Scientist: The binder covers a surface of helix, strand and loop on the DUF4258 domain-containing protein from an Anaerolineae bacterium.

The target is: MTHIIRAHNIDYIVRVHALDNMRERFISDELVIKTLEEGELIEQAHGNDLCELHYFDDYFQEIVVIRVAVNEPQKAIITVIDDTRPKKE

The starting nanobody is: QVQLQESGGGLVQTGGSLRLSCKASGRTFSIYKMAWSRQAPGKQREFVASIDLIDGSTYYSGSVKGRFTVSRDNAKETVYLQMNDLKPEDSAVYYCAARAPLDDYDSGEIKHYWGRGTQVTVSS

Predicted complex (target, then binder):
Amino acid sequence: MTHIIRAHNIDYIVRVHALDNMRERFISDELVIKTLEEGELIEQAHGNDLCELHYFDDYFQEIVVIRVAVNEPQKAIITVIDDTRPKKE
Amino acid sequence: QVQLQESGGGLVQTGGSLRLSCKASGRTFSIYKMAWSRQAPGKQREFVASIDLIDGSTYYSGSVKGRFTVSRDNAKETVYLQMNDLKPEDSAVYYCAARAPLDDYDSGEIKHYWGRGTQVTVSS
């Protein structure tokens, strides 16, 4: 089963592990696209780009953090993570 | 749509205990994180505790840590707040909230479902 997300006019194949994480945390294709197109590139290593998008949730006192790892040579989304963390006081 | 209903509030003496419940109904399979907050008259609403319904992890504000415990039932339809060693400053309306699915963030604003609240009053 092949799942494809188009960002920056590039088709990326979503790896099974990433798709499972998206489904578990209810992360949409649209939020992944937004992370790749509008997020911050926070790491580039070993052919992988790690992009991050975040929102402040005052009710939960958390920073909701979405990270997407892409292998650019293979045009593959290899990881999608909800890395939400407590707001530091 | 998800509806949340709090219960278990009441009057209790300082040092006493109460257990609050928050029952979720509707499209509850999309609910993965829930929190308790509280608001006393004339004060801003403050975070109390949260629980991740997928992995069970919990987080507490410093003012309640060690005294309050958040937990869930097996069906993940109900979340509880066990409040021990209650103090007058814990008196407030307690609200349950659930974080909406992440795909609802398109506007850049995180959306939540809300309960109506339950009153907790701790007497001296």
């Amino acid at each position: 089963m092949t799942h494809i997300i188009r960002a920056h006019n590039i088709d990326y194949i979503v790896r099974v592990h990433a798709l499972d994480n998206m489904r578990e945390r209810f992360i949409s294709d649209e939020l992944v696209i937004k992370t790749l197109e509008e997020g911050e590139l926070i790491e580039q290593a070993h052919g992988n780009d790690l992009c991050e998008l975040h929102y402040f949730d005052d009710y939960f006192q958390e920073i909701v953090v979405i990270r997407v790892a892409v292998n650019e040579p293979q045009k593959a989304i290899i990881t999608v993570i909800d890395d939400t963390r407590p707001k530091k006081e | 749509q998800v509806q949340l209903q709090e219960s278990g509030g009441g009057l209790v003496q300082t040092g006493g205990s109460l257990r609050l419940s928050c029952k979720a109904s509707g499209r509850t399979f999309s609910i993965y994180k829930m929190a308790w907050s509280r608001q006393a008259p004339g004060k801003q609403r403050e975070f109390v505790a949260s629980i991740d319904l997928i992995d069970g992890s919990t987080y507490y504000s410093g003012s309640v840590k060690g005294r309050f415990t958040v937990s869930r039932d097996n069906a993940k339809e109900t979340v509880y707040l066990q409040m021990n060693d209650l103090k007058p400053e814990d008196s407030a309306v307690y609200y349950c909230a659930a974080r909406a699915p992440l795909d609802d963030y398109d506007s850049g604003e995180i959306k939540h479902y809300w309960g109506r609240g339950t009153q907790v009053t701790v007497s001296s």

How should I read the results?

Colleague: Every structure and binding effect here is computed, not measured. Numbering runs sequentially along each chain rather than by an antibody scheme. Each variant alters the running best binder and is compared with it.

Scientist: Is binding preserved, improved or reduced following G to W at position 108?

Colleague: Reduced, in the prediction. This CDR3 glycine only grazes the target, whereas tryptophan lies against target E30, L31, K34 and Y55. However, binder D55 loses its salt bridge to target R25 and binder I110 loses contacts, which may outweigh the gain.

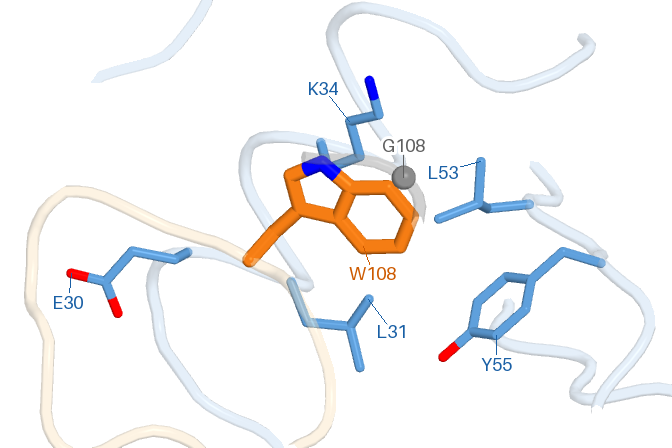
G to W at position 108 near target E30, L31, K34 and Y55, with the old residue gray, the new orange and the target blue. These views use one predicted model apiece and draw its polar contacts as dashes; the text goes by what most predictions agree on, which may be fewer bonds.

Scientist: What is the net effect of Y to D at position 105?

Colleague: A predicted loss in binding. The CDR3 tyrosine brushes target L31 and K34. The aspartate variant cannot be placed reliably, so the cause is unclear.

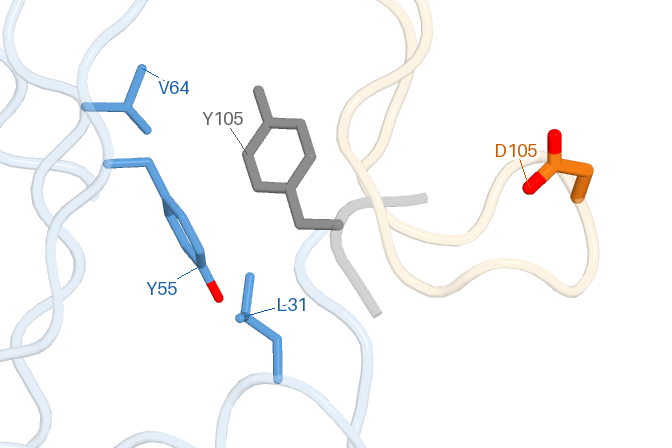
Y to D at position 105, near target L31, Y55 and V64.

Scientist: How does D to E at position 106 with H to Y at position 112 fare?

Colleague: Far worse, with no dependable modelled pose. In CDR3, D106 has no steady partner, but H112 hydrogen-bonds to target D57 and touches target Y59 and F60. Losing histidine seems the likelier cause, though neither replacement is isolated.

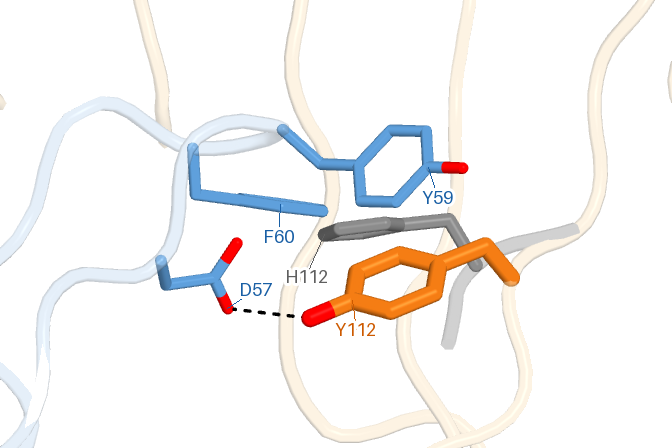
H to Y at position 112, near target D57, Y59 and F60.

Scientist: After L to H at position 102 and G to T at position 108, how well does it bind?

Colleague: Much less well, by prediction, and its placement is uncertain. Both original CDR3 residues only skim the target. Binder L102 lies near target L31, V64 and I66, a greasy patch that may disfavor polar histidine.

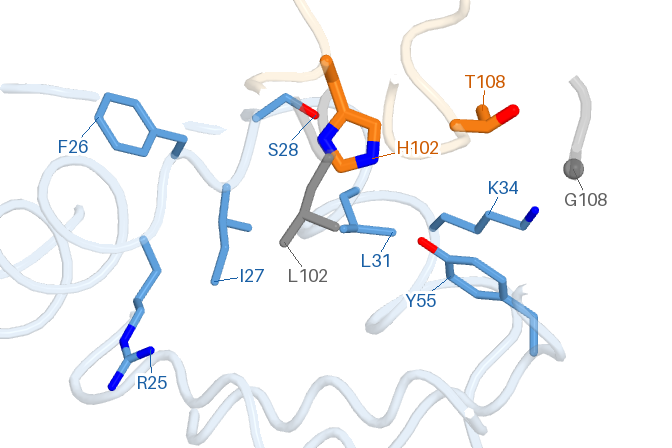
L to H at position 102 and G to T at position 108, near target F26, L31 and Y55.

Scientist: Does Y to I at position 32 preserve, improve or reduce binding?

Colleague: It improves predicted binding and is carried forward. The CDR1 tyrosine hardly reaches target R25 and D82, while isoleucine settles against target R25 and F26. Its compact, branched shape probably fits there more closely.

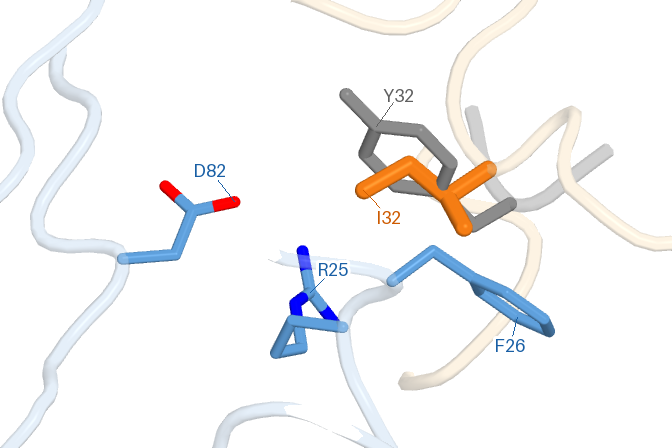
Y to I at position 32, near target R25, F26 and D82.

Scientist: What is the net effect of R to L at position 99?

Colleague: A large predicted loss. This CDR3 arginine forms salt bridges with target D57 and E62 and rests on target F60. Leucine cannot pair with either acid, plausibly explaining why no reliable pose emerges.

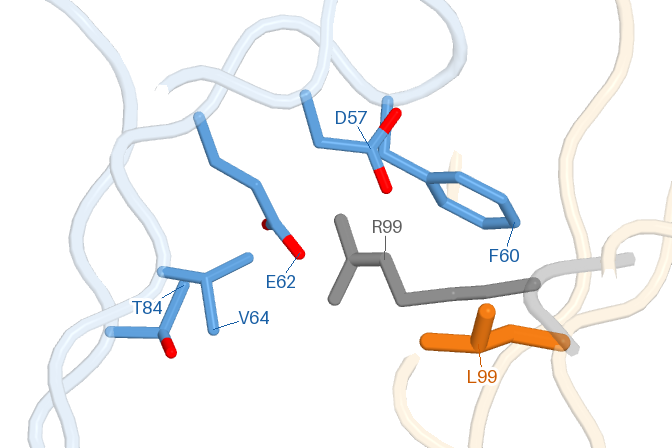
R to L at position 99, near target D57, F60 and E62.

Scientist: How does Y to R at position 59 with D to H at position 104 fare?

Colleague: Better in the prediction, so both stay. In CDR2, arginine keeps tyrosine's contact with target P86, adding a salt bridge to target E62 and hydrogen bonds to the backbone of target F60 and Q61. Binder R45 also pairs with target D58. CDR3 position 104 has no steady contact either way, so arginine is the likelier contributor, though unproven.

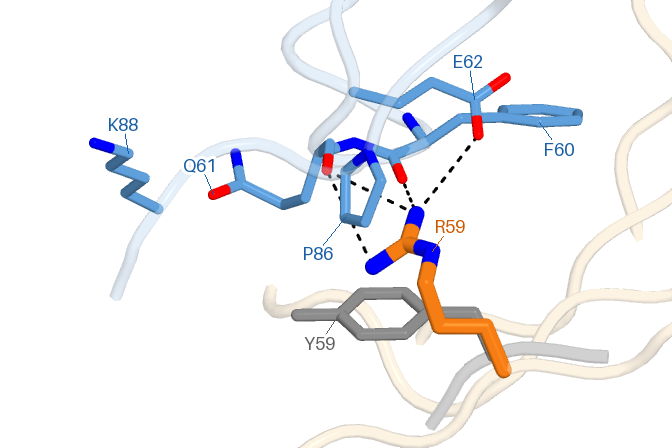
Y to R at position 59, near target F60, Q61, E62 and P86.

Scientist: After G to W at position 108 on this running best, how well does it bind?

Colleague: Much less well, as modelled. Where glycine grazes target Y55, tryptophan reaches target E30, L31 and K34. Binder D55 again loses its salt bridge to target R25, a possible cause.

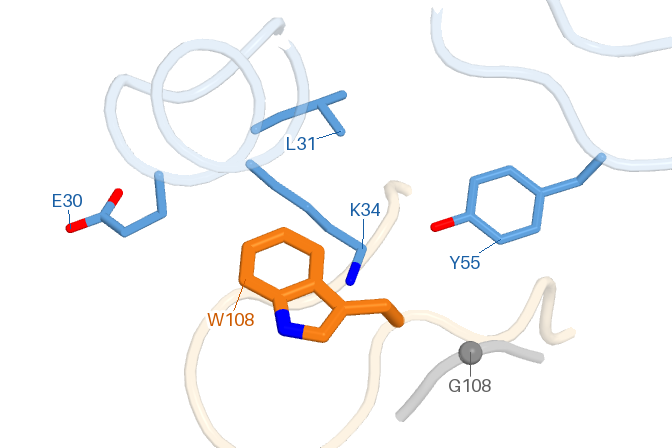
G to W at position 108, near target E30, L31, K34 and Y55.

Scientist: Is binding preserved, improved or reduced by I to N at position 32 with Y to H at position 105?

Colleague: Greatly reduced, in the prediction. Asparagine keeps target F26 but loses target R25, and histidine gives up the packing that tyrosine now makes with target Y55. Binder F29 and R99 also lose contacts. Either replacement could be responsible.

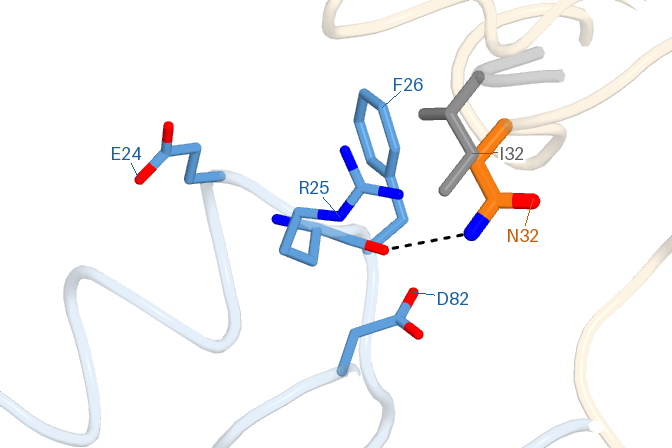
I to N at position 32, near target R25 and F26.

Scientist: What is the net effect of F to Y at position 29 with K to L at position 33?

Colleague: A large computed loss, with no trustworthy pose. In CDR1, F29 touches target F26, while K33 lies on target F60 and pairs with target E62. Removing that charge may hurt, but the added hydroxyl could too.

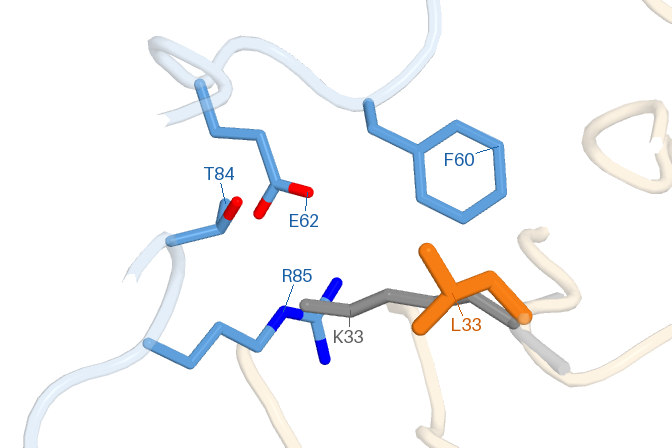
K to L at position 33, near target F60 and E62.

Scientist: How does A to M at position 35 with H to W at position 112 fare?

Colleague: Far worse by prediction, leaving the pose unresolved. A35 in CDR1 touches target F60, as does binder H112. Bulky tryptophan may be unable to reproduce histidine's hydrogen bond to target D57, although this pair cannot separate the effects.

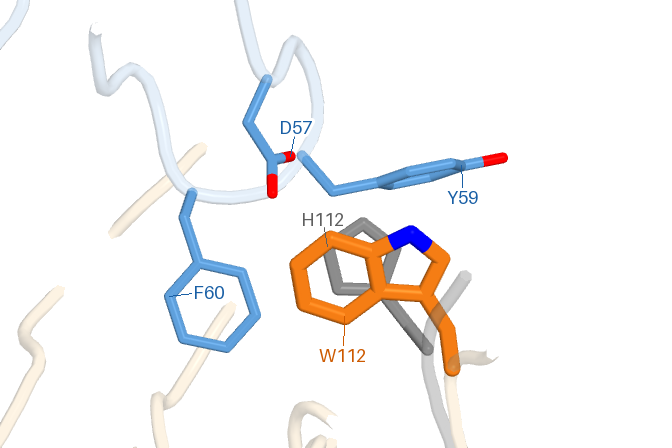
H to W at position 112, near target D57, Y59 and F60.

Scientist: After L to I at position 102 and D to F at position 103, how well does it bind?

Colleague: It is expected to bind less well. Leucine now sits against target L31, V64 and I66, and isoleucine loses V64, perhaps because it branches nearer the backbone. Phenylalanine, like aspartate, only skims target F26 and S28. Binder I32 also loses target R25.

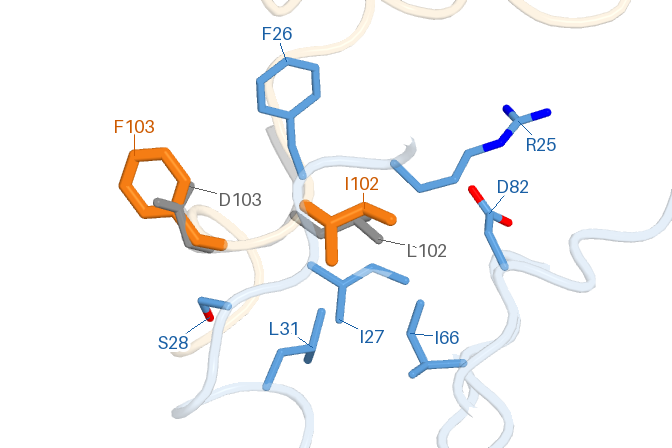
L to I at position 102 and D to F at position 103, near target F26, S28, L31 and I66.

Scientist: Does I to R at position 110 preserve, improve or reduce binding?

Colleague: It sharply reduces predicted binding, and no convincing pose remains. This CDR3 isoleucine nestles against target Y55, D57 and V64. Despite the nearby acid, the spot seems to suit compact hydrophobic packing better than a long charged side chain.

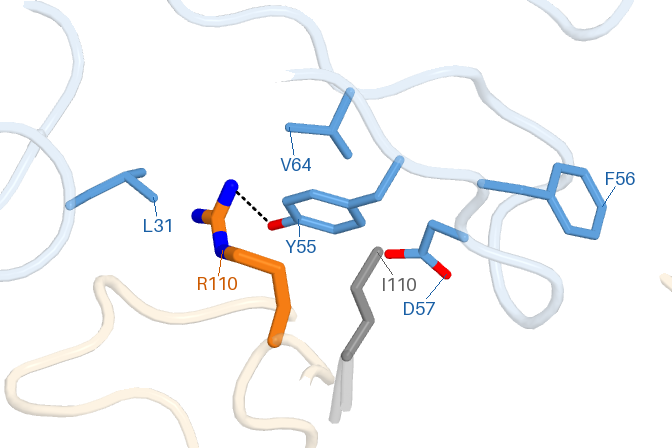
I to R at position 110, near target Y55, D57 and V64.

Scientist: What is the net effect of G to L at position 108?

Colleague: A predicted loss. Leucine presses against target Y55, which glycine only grazes, so the contacts don't explain it.

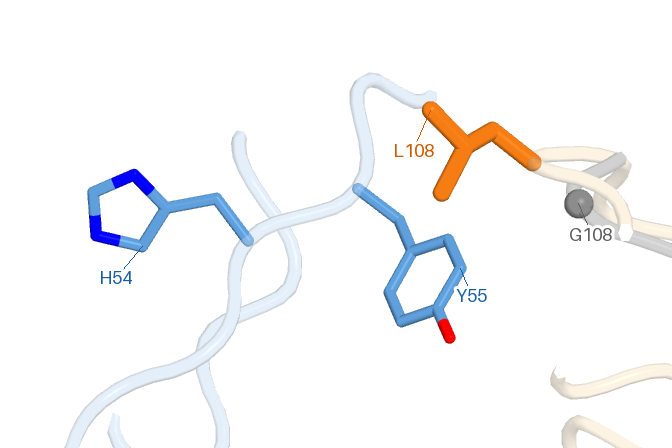
G to L at position 108, near target H54 and Y55.

Scientist: How does D to L at position 52 with R to S at position 59 fare?

Colleague: Far worse, with no settled pose predicted. These CDR2 replacements remove the charges behind salt bridges from binder D52 to target R25 and binder R59 to target E62. Either loss could matter.

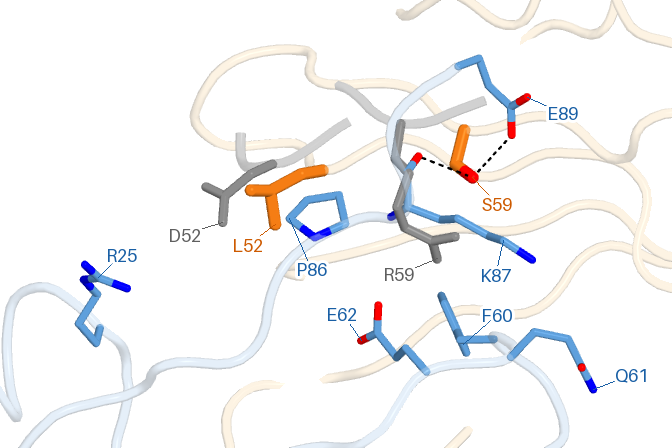
D to L at position 52 and R to S at position 59, near target R25, E62 and P86.

Scientist: After I to D at position 32 and R to N at position 59, how well does it bind?

Colleague: Much less well, as computed, and its placement is unreliable. Aspartate probably substitutes poorly for isoleucine against target R25 and F26, while shorter, neutral asparagine cannot form arginine's salt bridge to target E62.

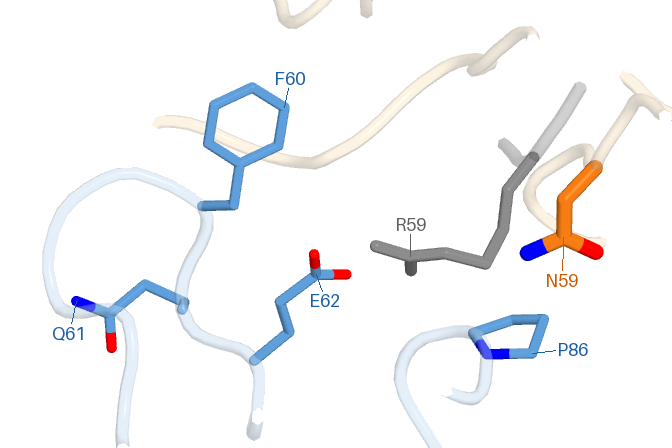
R to N at position 59, near target F60, Q61, E62 and P86.

Scientist: Is binding preserved, improved or reduced following A to M at position 35 with G to W at position 108?

Colleague: Improved, in the prediction, and both are kept. Methionine retains alanine's contact with target F60 and adds target Y59. Tryptophan covers target E30, L31, K34 and Y55. Binder S50 gains target F60, while binder R45 loses target D58. This time binder D55 keeps its salt bridge. Since tryptophan alone does worse, methionine may help accommodate it or supply the gain itself.

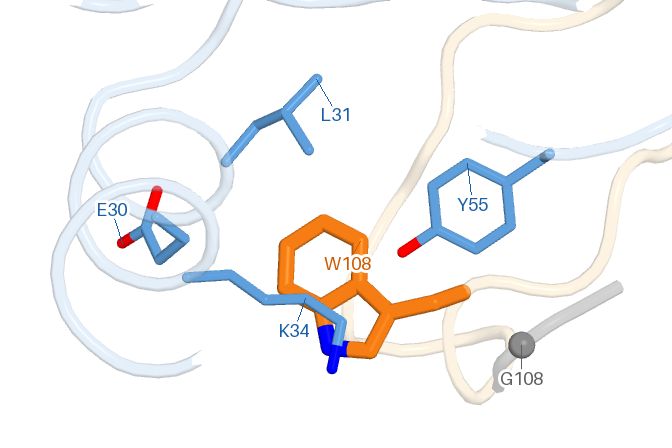
G to W at position 108, near target E30, L31, K34 and Y55.

Scientist: Which design is best overall?

Colleague: That variant, predicted to be far better than the start. It carries I32, M35, R59, H104 and W108: QVQLQESGGGLVQTGGSLRLSCKASGRTFSIIKMMWSRQAPGKQREFVASIDLIDGSTRYSGSVKGRFTVSRDNAKETVYLQMNDLKPEDSAVYYCAARAPLDHYDSWEIKHYWGRGTQVTVSS

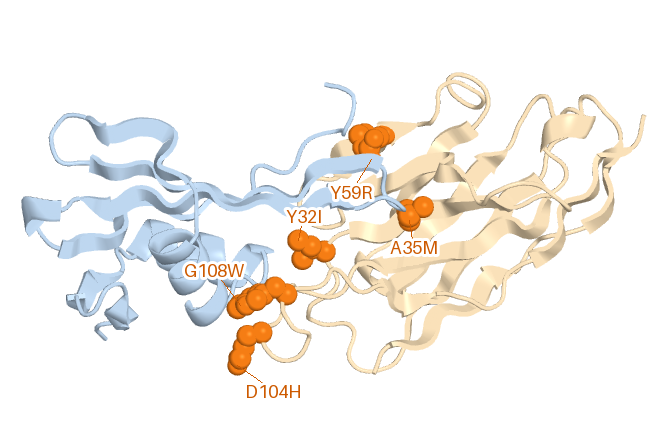
The final complex, with the target pale blue, the binder pale orange and side chains that differ from the start as orange spheres.

Scientist: What does this target want from a binder?

Colleague: The predictions favor complementary charges: binder K33, R59 and R99 around target E62, with R99 also reaching target D57, and binder D52 and D55 beside target R25. They also favor hydrophobic packing, with binder I32 near target R25, binder M35 and F47 on target F60, binder L102 on target L31, and binder I110 on target Y55 and V64. Several of these preferences rest only on contacts or paired replacements.

They disfavor removing those charges, putting polar side chains at binder positions 32, 102 or 110, or swapping binder H112 for a larger ring. Binder Y105 also seems worth keeping. Bulk at binder position 108 is favored only as tryptophan alongside M35, so avoid adding contact there without checking the rest of the interface.